The target was the minor tail protein.

Target sequence: MQRIDNVDELNTLPQFSVVQFRGLELGESRRLVWQLDGAWFAPGSDDFMYGYQFPQEAYPARVLWRPDQEA

Starting binder, a 75-residue minibinder: SSDDDFDEELIIILEDLIQELLDQLDAAAATATTRRRPAKKSTGSSGGSRWTRRRRRMLEALQQILQRLRARLAA

Computed backbone of the complex, before any changes:
């Protein structure tokens, strides 16, 4: 899985990519999975974040899925 | 390392998220059935709201991730 260490790397991901941020310090596993759909959305939420809004403690993130990834 | 433990925890998380999305889509469909039709005609409708499409896209992506994780652990 691709590792994302900062917002610059996060911003390279194509539309509809899904990432998982490191969640141990945040305490909620559900807010750790986000999809890029114009902005980053958590599942089931209409609230969104831009990449710069994720705190440093959320990194590294892992790319769970991206549309241009091949096996 | 503990990649297998991470994958197992992620599977549990994804199953819960997928169920929540399904519940939301089901609830929205039930509400639309019991509500009266909007008073205004909508022309050029492309089939569903942005709210519904975003949730379906998320659902489809999470299901693909879950399928890949399960296949990986079964191997």

All structures and effects described here came from structure prediction, and no binding was measured.

The first mutant carried F6Y and W51Y, and predicted binding was unchanged from the template (the best design so far, here the starting binder). In the binder's first helix, F6 had rested against target Q20 and R62. Tyrosine kept that packing and added hydrogen bonds to both, with no evident benefit. In the second helix, position 51 only grazed target D46 with either ring. Neither mutation was kept.

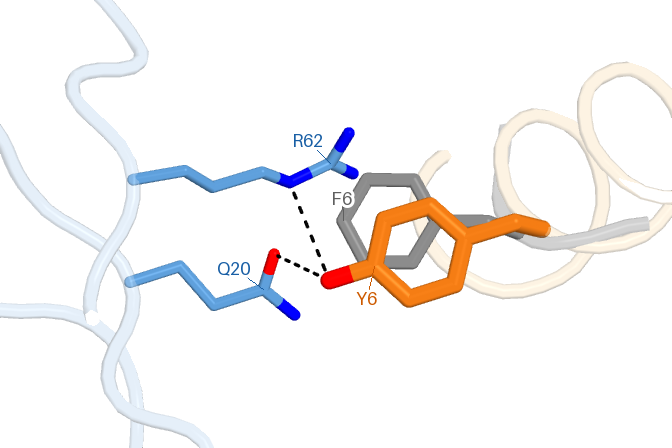
F6Y beside target Q20 and R62, with the old side chain in gray, the new one in orange and target residues in blue. The close-ups each come from a single predicted structure, whose polar contacts are dashed; the text follows the consensus of the predictions, so the two can differ.

R54L with L62W gave a large predicted loss. In the template's second helix, R54 lay against target F41 and formed a salt bridge with D46, while L62 touched target P43. The mutant could not be placed reliably, so its contacts were unknown. Removing the charge or crowding P43 with a tryptophan could each have been responsible.

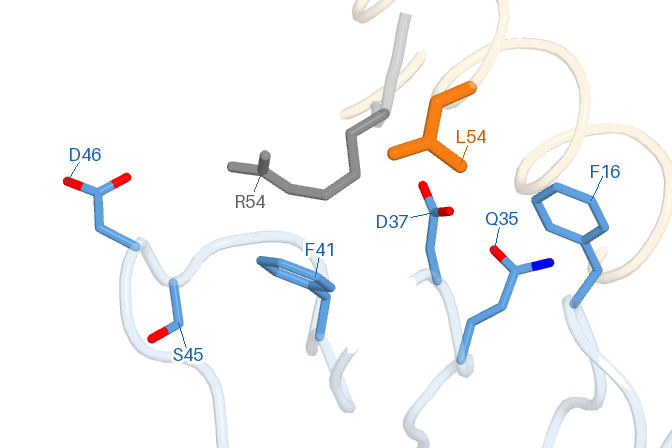
R54L among target F16, Q35, D37, F41, S45 and D46.

R55N and R56Q, also in the second helix, left predicted binding about the same. N55 preserved the arginine's hydrogen bond to the backbone of target G44 but gave up its salt bridge with D46, suggesting that this charge was dispensable. Position 56 had no stable contact in either form. Binder W51 settled against G44, while I13, L17 and Q24 lost contacts. The template stayed.

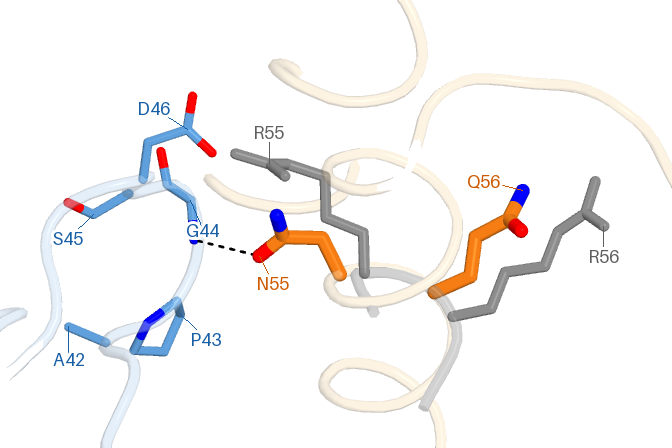
R55N and R56Q near the target loop from A42 to D46.

A mutant combining F6Q, M58I, A61Y and I65W was far less likely to bind, by the model. Besides F6, it replaced M58, which lay on target Q35, F41 and P43; A61, which skimmed V18 and Q35; and I65, which sat against V18, L64 and W65. No dependable bound structure emerged. Two large rings and a branched side chain on one helix face may have prevented close approach, but no single mutation could be blamed.

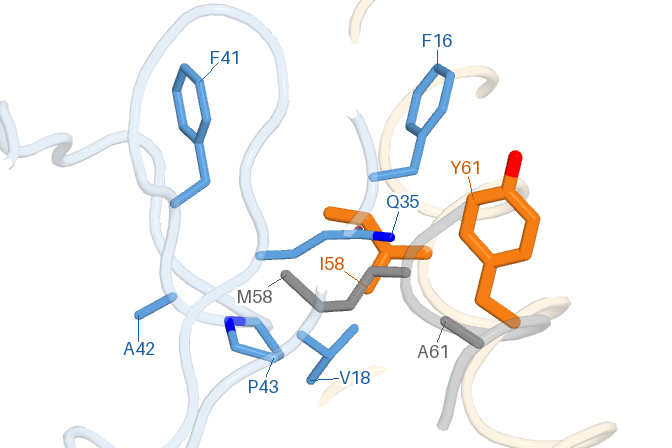
M58I and A61Y with target F16, V18, Q35, F41, A42 and P43.

With F6W and M58F, the model found no appreciable change in binding. W6 stayed on target R62 but left Q20. F58 spread over target V18, V33, W34, Q35, A42 and P43, and its backbone formed a hydrogen bond with Q35. It no longer touched F41, however, and binder L62 came away from P43. The pair was set aside.

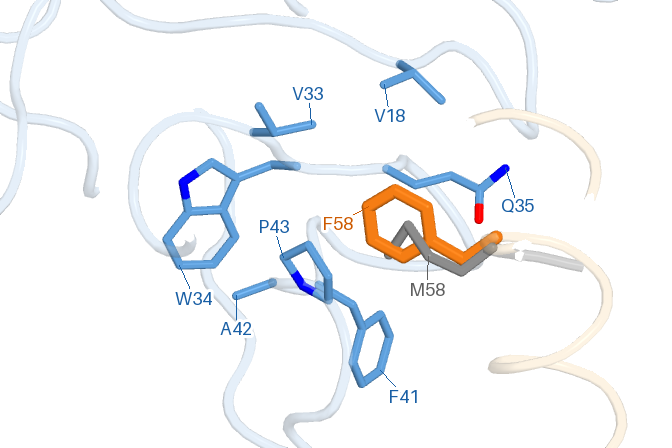
M58F with target V18, V33, W34, Q35, F41, A42 and P43.

L10F plus A61L reduced predicted binding. In the first helix, F10 retained the leucine's contacts with target Q20 and L64 and also reached V33. L61 met target W65, whereas the alanine had been just within reach of V18 and Q35. Binder R54 gained a salt bridge to target D37, and binder I13 left S29. These mostly added contacts did not explain the loss, although the extra bulk may have disturbed how the helices sat.

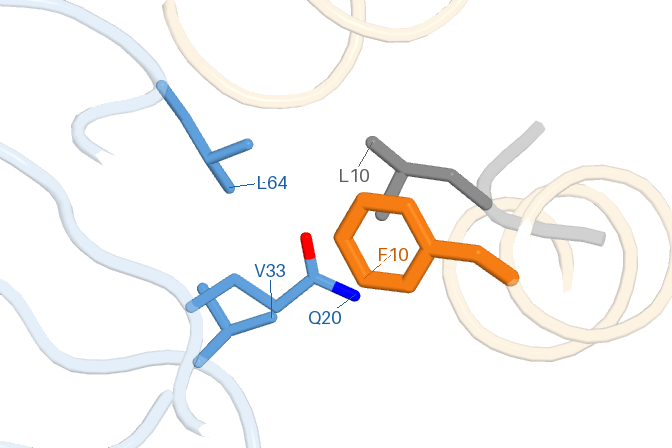
L10F next to target Q20, V33 and L64.

M58F alone scored level with the template in the model. The ring again covered the target strands at V18 and V33 to Q35, along with loop residues A42 and P43. Again the F41 contact disappeared and binder L62 lost P43. The broader footprint was thus no advantage by itself, and M58 remained.

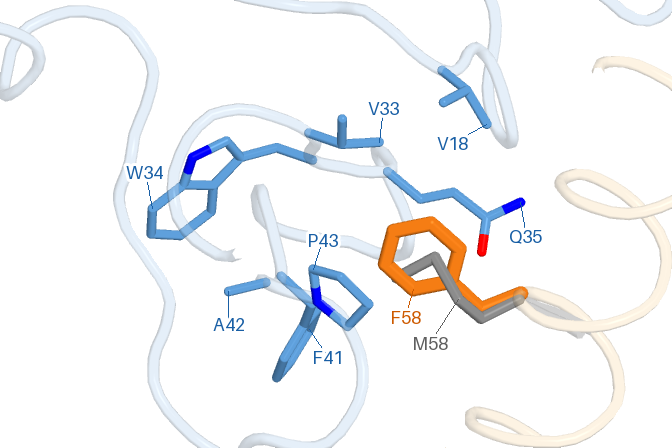
M58F against target V18, V33 to Q35 and F41 to P43.

Predicted binding was also unchanged by Q24N with R57L. The shorter N24, in the first helix, no longer reached target G44, which the glutamine had touched and hydrogen bonded. L57 still leaned on target F16 but could not form the salt bridge to D37. Binder R54 switched from D46 to D37, perhaps compensating, while M58 gained contacts with Q35 and A42 and L62 lost P43. Neither mutation was retained.

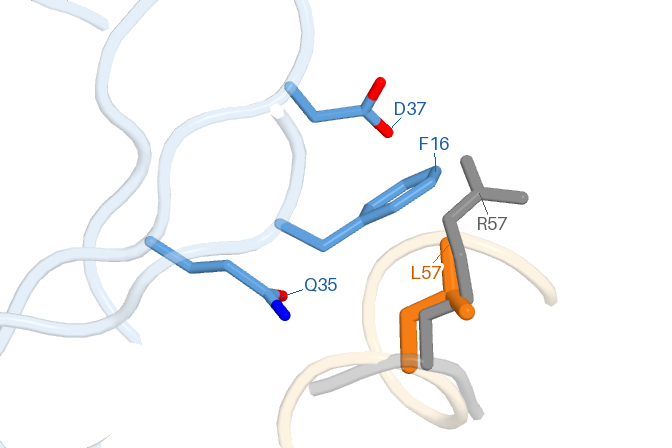
R57L beside target F16, Q35 and D37.

F6W with I13L brought neither a predicted gain nor a loss. The tryptophan lay against target R22 and R62 in place of Q20 and R62. In the first helix, L13 touched target S29 just as isoleucine had, as might be expected of side chains so alike in size and chemistry. The template was left as it was.

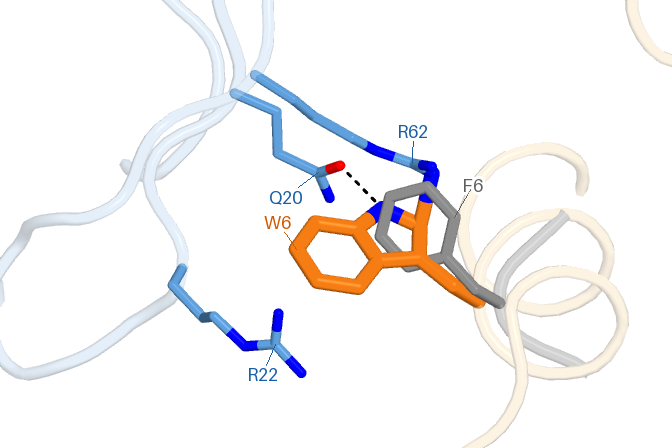
F6W near target Q20, R22 and R62.

Together, D3R, I13Y, R55N and M58F improved predicted binding. Position 3 made no lasting contact before or after. Y13 exchanged the S29 contact for packing on target L32 and V33 and hydrogen bonds to the backbone of R30 and L32. N55 held the G44 backbone without the D46 salt bridge, and F58 took up its broad patch. Binder W51 gained G44, while L17 left R30, L62 left P43 and Q24 lost its hydrogen bond.

Since R55N and M58F had appeared in neutral mutants, the tyrosine, offering both a ring and a polar tip, was a plausible contributor, though it was not tested alone. This mutant became the template.

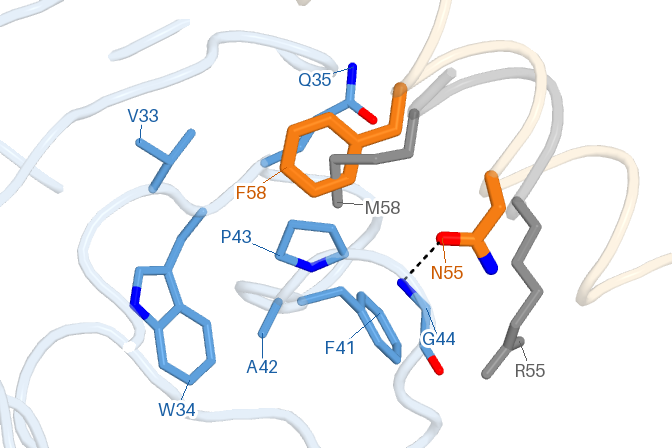
M58F and R55N with target V33 to Q35 and F41 to G44.

The first-helix mutations F6P, E9D, L14I and L21E produced a predicted loss. P6 hardly reached target R62, and the shortened D9 lost the glutamate's contact with target L24. Position 14 remained marginal, brushing L64 instead of V33. E21 stayed on target P43 and added a hydrogen bond to the G44 backbone. Proline may have distorted the helix, or a charge may have been unwelcome beside P43; the mutant did not separate these possibilities.

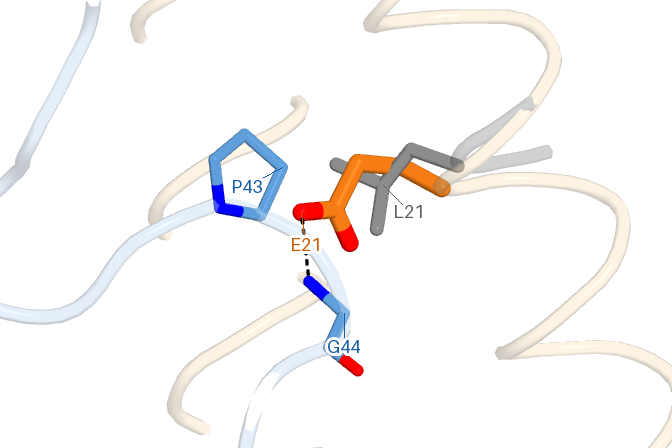
L21E at target P43 and G44.

The L17E and G47R mutant was more likely to bind, by the model. In the first helix, E17 kept the leucine's contact with target P43 and added a salt bridge to R31. In the binder's loop, R47 paired with target D46, where glycine had made no steady contact. Binder L14 and L62 also engaged V33 and P43, respectively, and W51 hydrogen bonded to the G44 backbone. Matching opposite charges probably helped, though the share of each was unknown. Both mutations entered the template.

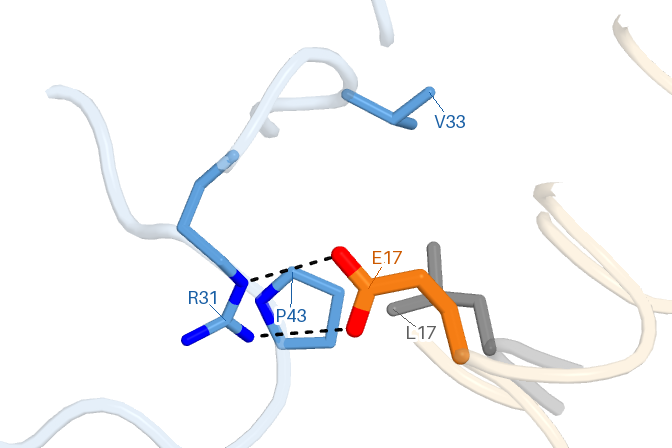
L17E with target R31, V33 and P43.

E17D made little difference to predicted binding. The shorter acid still paired with target R31 and touched P43, and binder W51 picked up a hydrogen bond to the S45 backbone. The site apparently accepted either length of acidic side chain. E17 was retained.

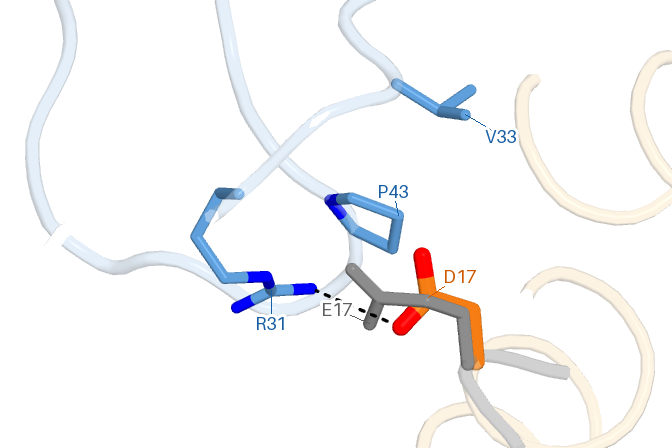
E17D with target R31, V33 and P43.

Y13F with N55Y scored far below the template in the model. F13 remained on target L32 and V33 but, lacking the hydroxyl, lost the hydrogen bond to the L32 backbone. Y55 kept the bond to G44, packed against it and added a bond to D46. Elsewhere, the binder lost the L14 contact with V33, the E17 salt bridge and the W51 bond to G44. The missing hydroxyl may have loosened the first helix, or the bulky Y55 may have shifted the binder.

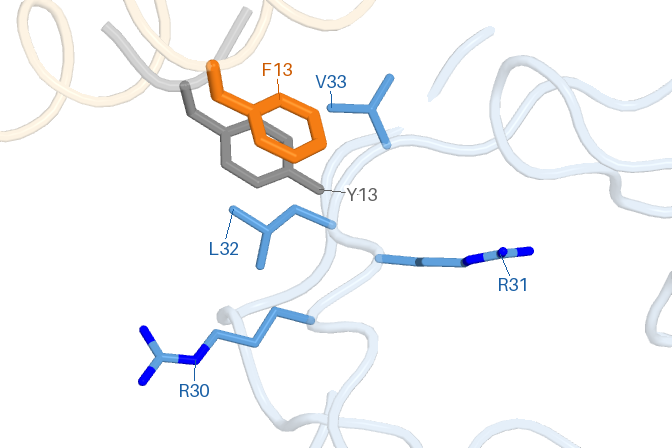
Y13F beside target R30, R31, L32 and V33.

F6K on its own yielded a predicted gain. Lysine abandoned the ring's packing on target Q20 and R62 and only brushed target L24. Meanwhile, binder L10 and Y13 both closed onto that leucine, and W51 bonded to the S45 backbone. The benefit therefore seemed indirect, with a flexible side chain perhaps letting the helix settle closer. Simply removing the ring might not suffice, as the mutants containing Q6 or P6 had fared poorly, albeit with other mutations. F6K was carried forward.

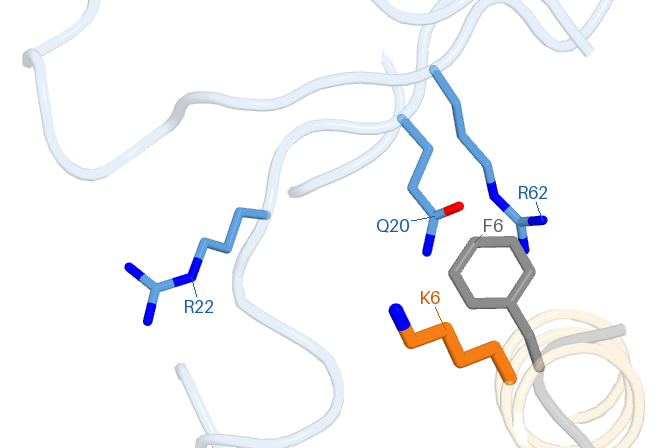
F6K near target Q20, R22 and R62.

Q24E, R57I, R68P and L69P sharply reduced predicted binding. Position 24 stayed on the fringe of target G44. I57 kept F16 but lost the D37 salt bridge, and the prolines gave up faint contacts with target W65 and M1. Binder L10 and Y13 left target L24, and E17 parted from R31. Because the R57L mutant had tolerated losing the same D37 bridge, consecutive prolines disrupting the second helix were the likelier cause.

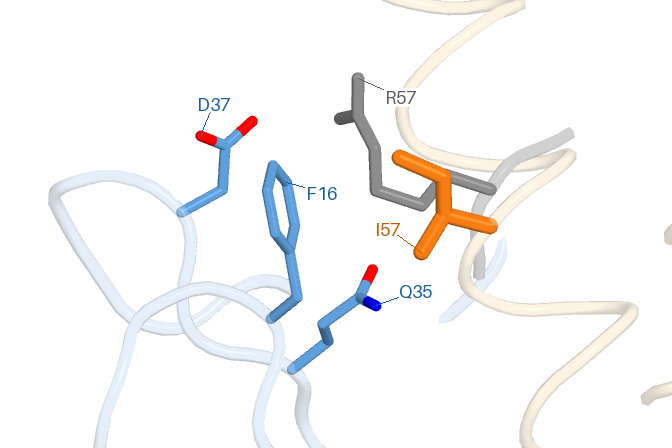
R57I beside target F16, Q35 and D37.

After R68K, predicted binding was essentially unchanged. The arginine, late in the second helix, had only skirted target W65, and lysine made no persistent contact. Binder Q64 also stopped packing on W65. A conservative swap at this edge seemed to matter little, and R68 stayed.

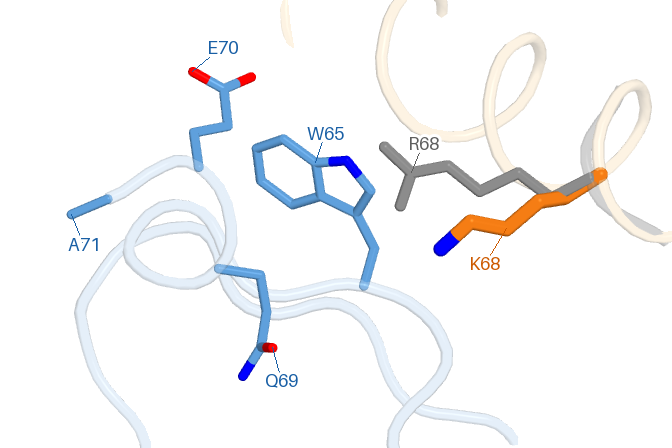
R68K with target W65, Q69, E70 and A71.

R54L combined with F58Y led to a large predicted loss. R54 had lain across target D37 and F41, whereas leucine scarcely reached D37. Y58 formed hydrogen bonds to the backbone of V33, W34, Q35 and F41 but lost packing on V18 and V33. Binder L10 and Y13 also left target L24, and W51 lost its S45 bond. Burying a hydroxyl may have cost more than it returned. However, both mutants containing R54L fell steeply, so the arginine's loss was equally suspect.

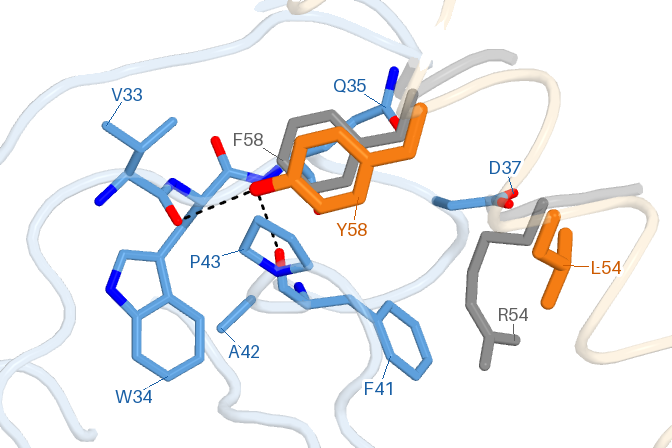
F58Y and R54L with target V33 to Q35, D37 and F41 to P43.

The best design overall was the F6K template, which carried D3R, F6K, I13Y, L17E, G47R, R55N and M58F. By the model, it was far more likely to bind than the starting binder, and its interface was predicted with confidence.

Final sequence: SSRDDKDEELIIYLEDEIQELLDQLDAAAATATTRRRPAKKSTGSSRGSRWTRRNRRFLEALQQILQRLRARLAA

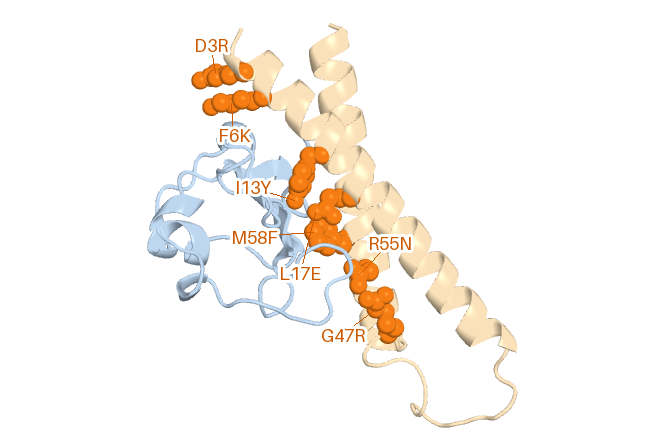
The final complex, with the target in pale blue, the binder in pale orange and side chains that differ from the start as orange spheres.

Overall, the predictions favored a binder with a closely fitted nonpolar core and complementary polar groups around it. In the second helix, F58 covered the patch from target V18 and V33 to P43, though methionine had served equally in the starting binder. A small A61 and aliphatic L62 and I65 completed the face against target W65, P43, V18 and L64. In the first helix, L10, L14 and L21 supplied aliphatic packing, Y13 combined ring contacts with a bond to the target L32 backbone, and lysine was preferred to phenylalanine at position 6.

Around this core, the favored design placed an acid at 17 for target R31, D7 opposite R62, R47 opposite D46, and R54 and R57 near D37. W51 and N55 supplied hydrogen bonds to the target's loop backbone at G44 and S45.

The predictions argued against helix prolines, added bulk at 10, 61, 62 or 65, leucine at 54, tyrosine at 55 or 58, and removal of the Y13 hydroxyl. Each warning came from mutants with several mutations and so remained tentative. Extra contacts alone were a poor guide, since several mutants gained them without any improvement in predicted binding.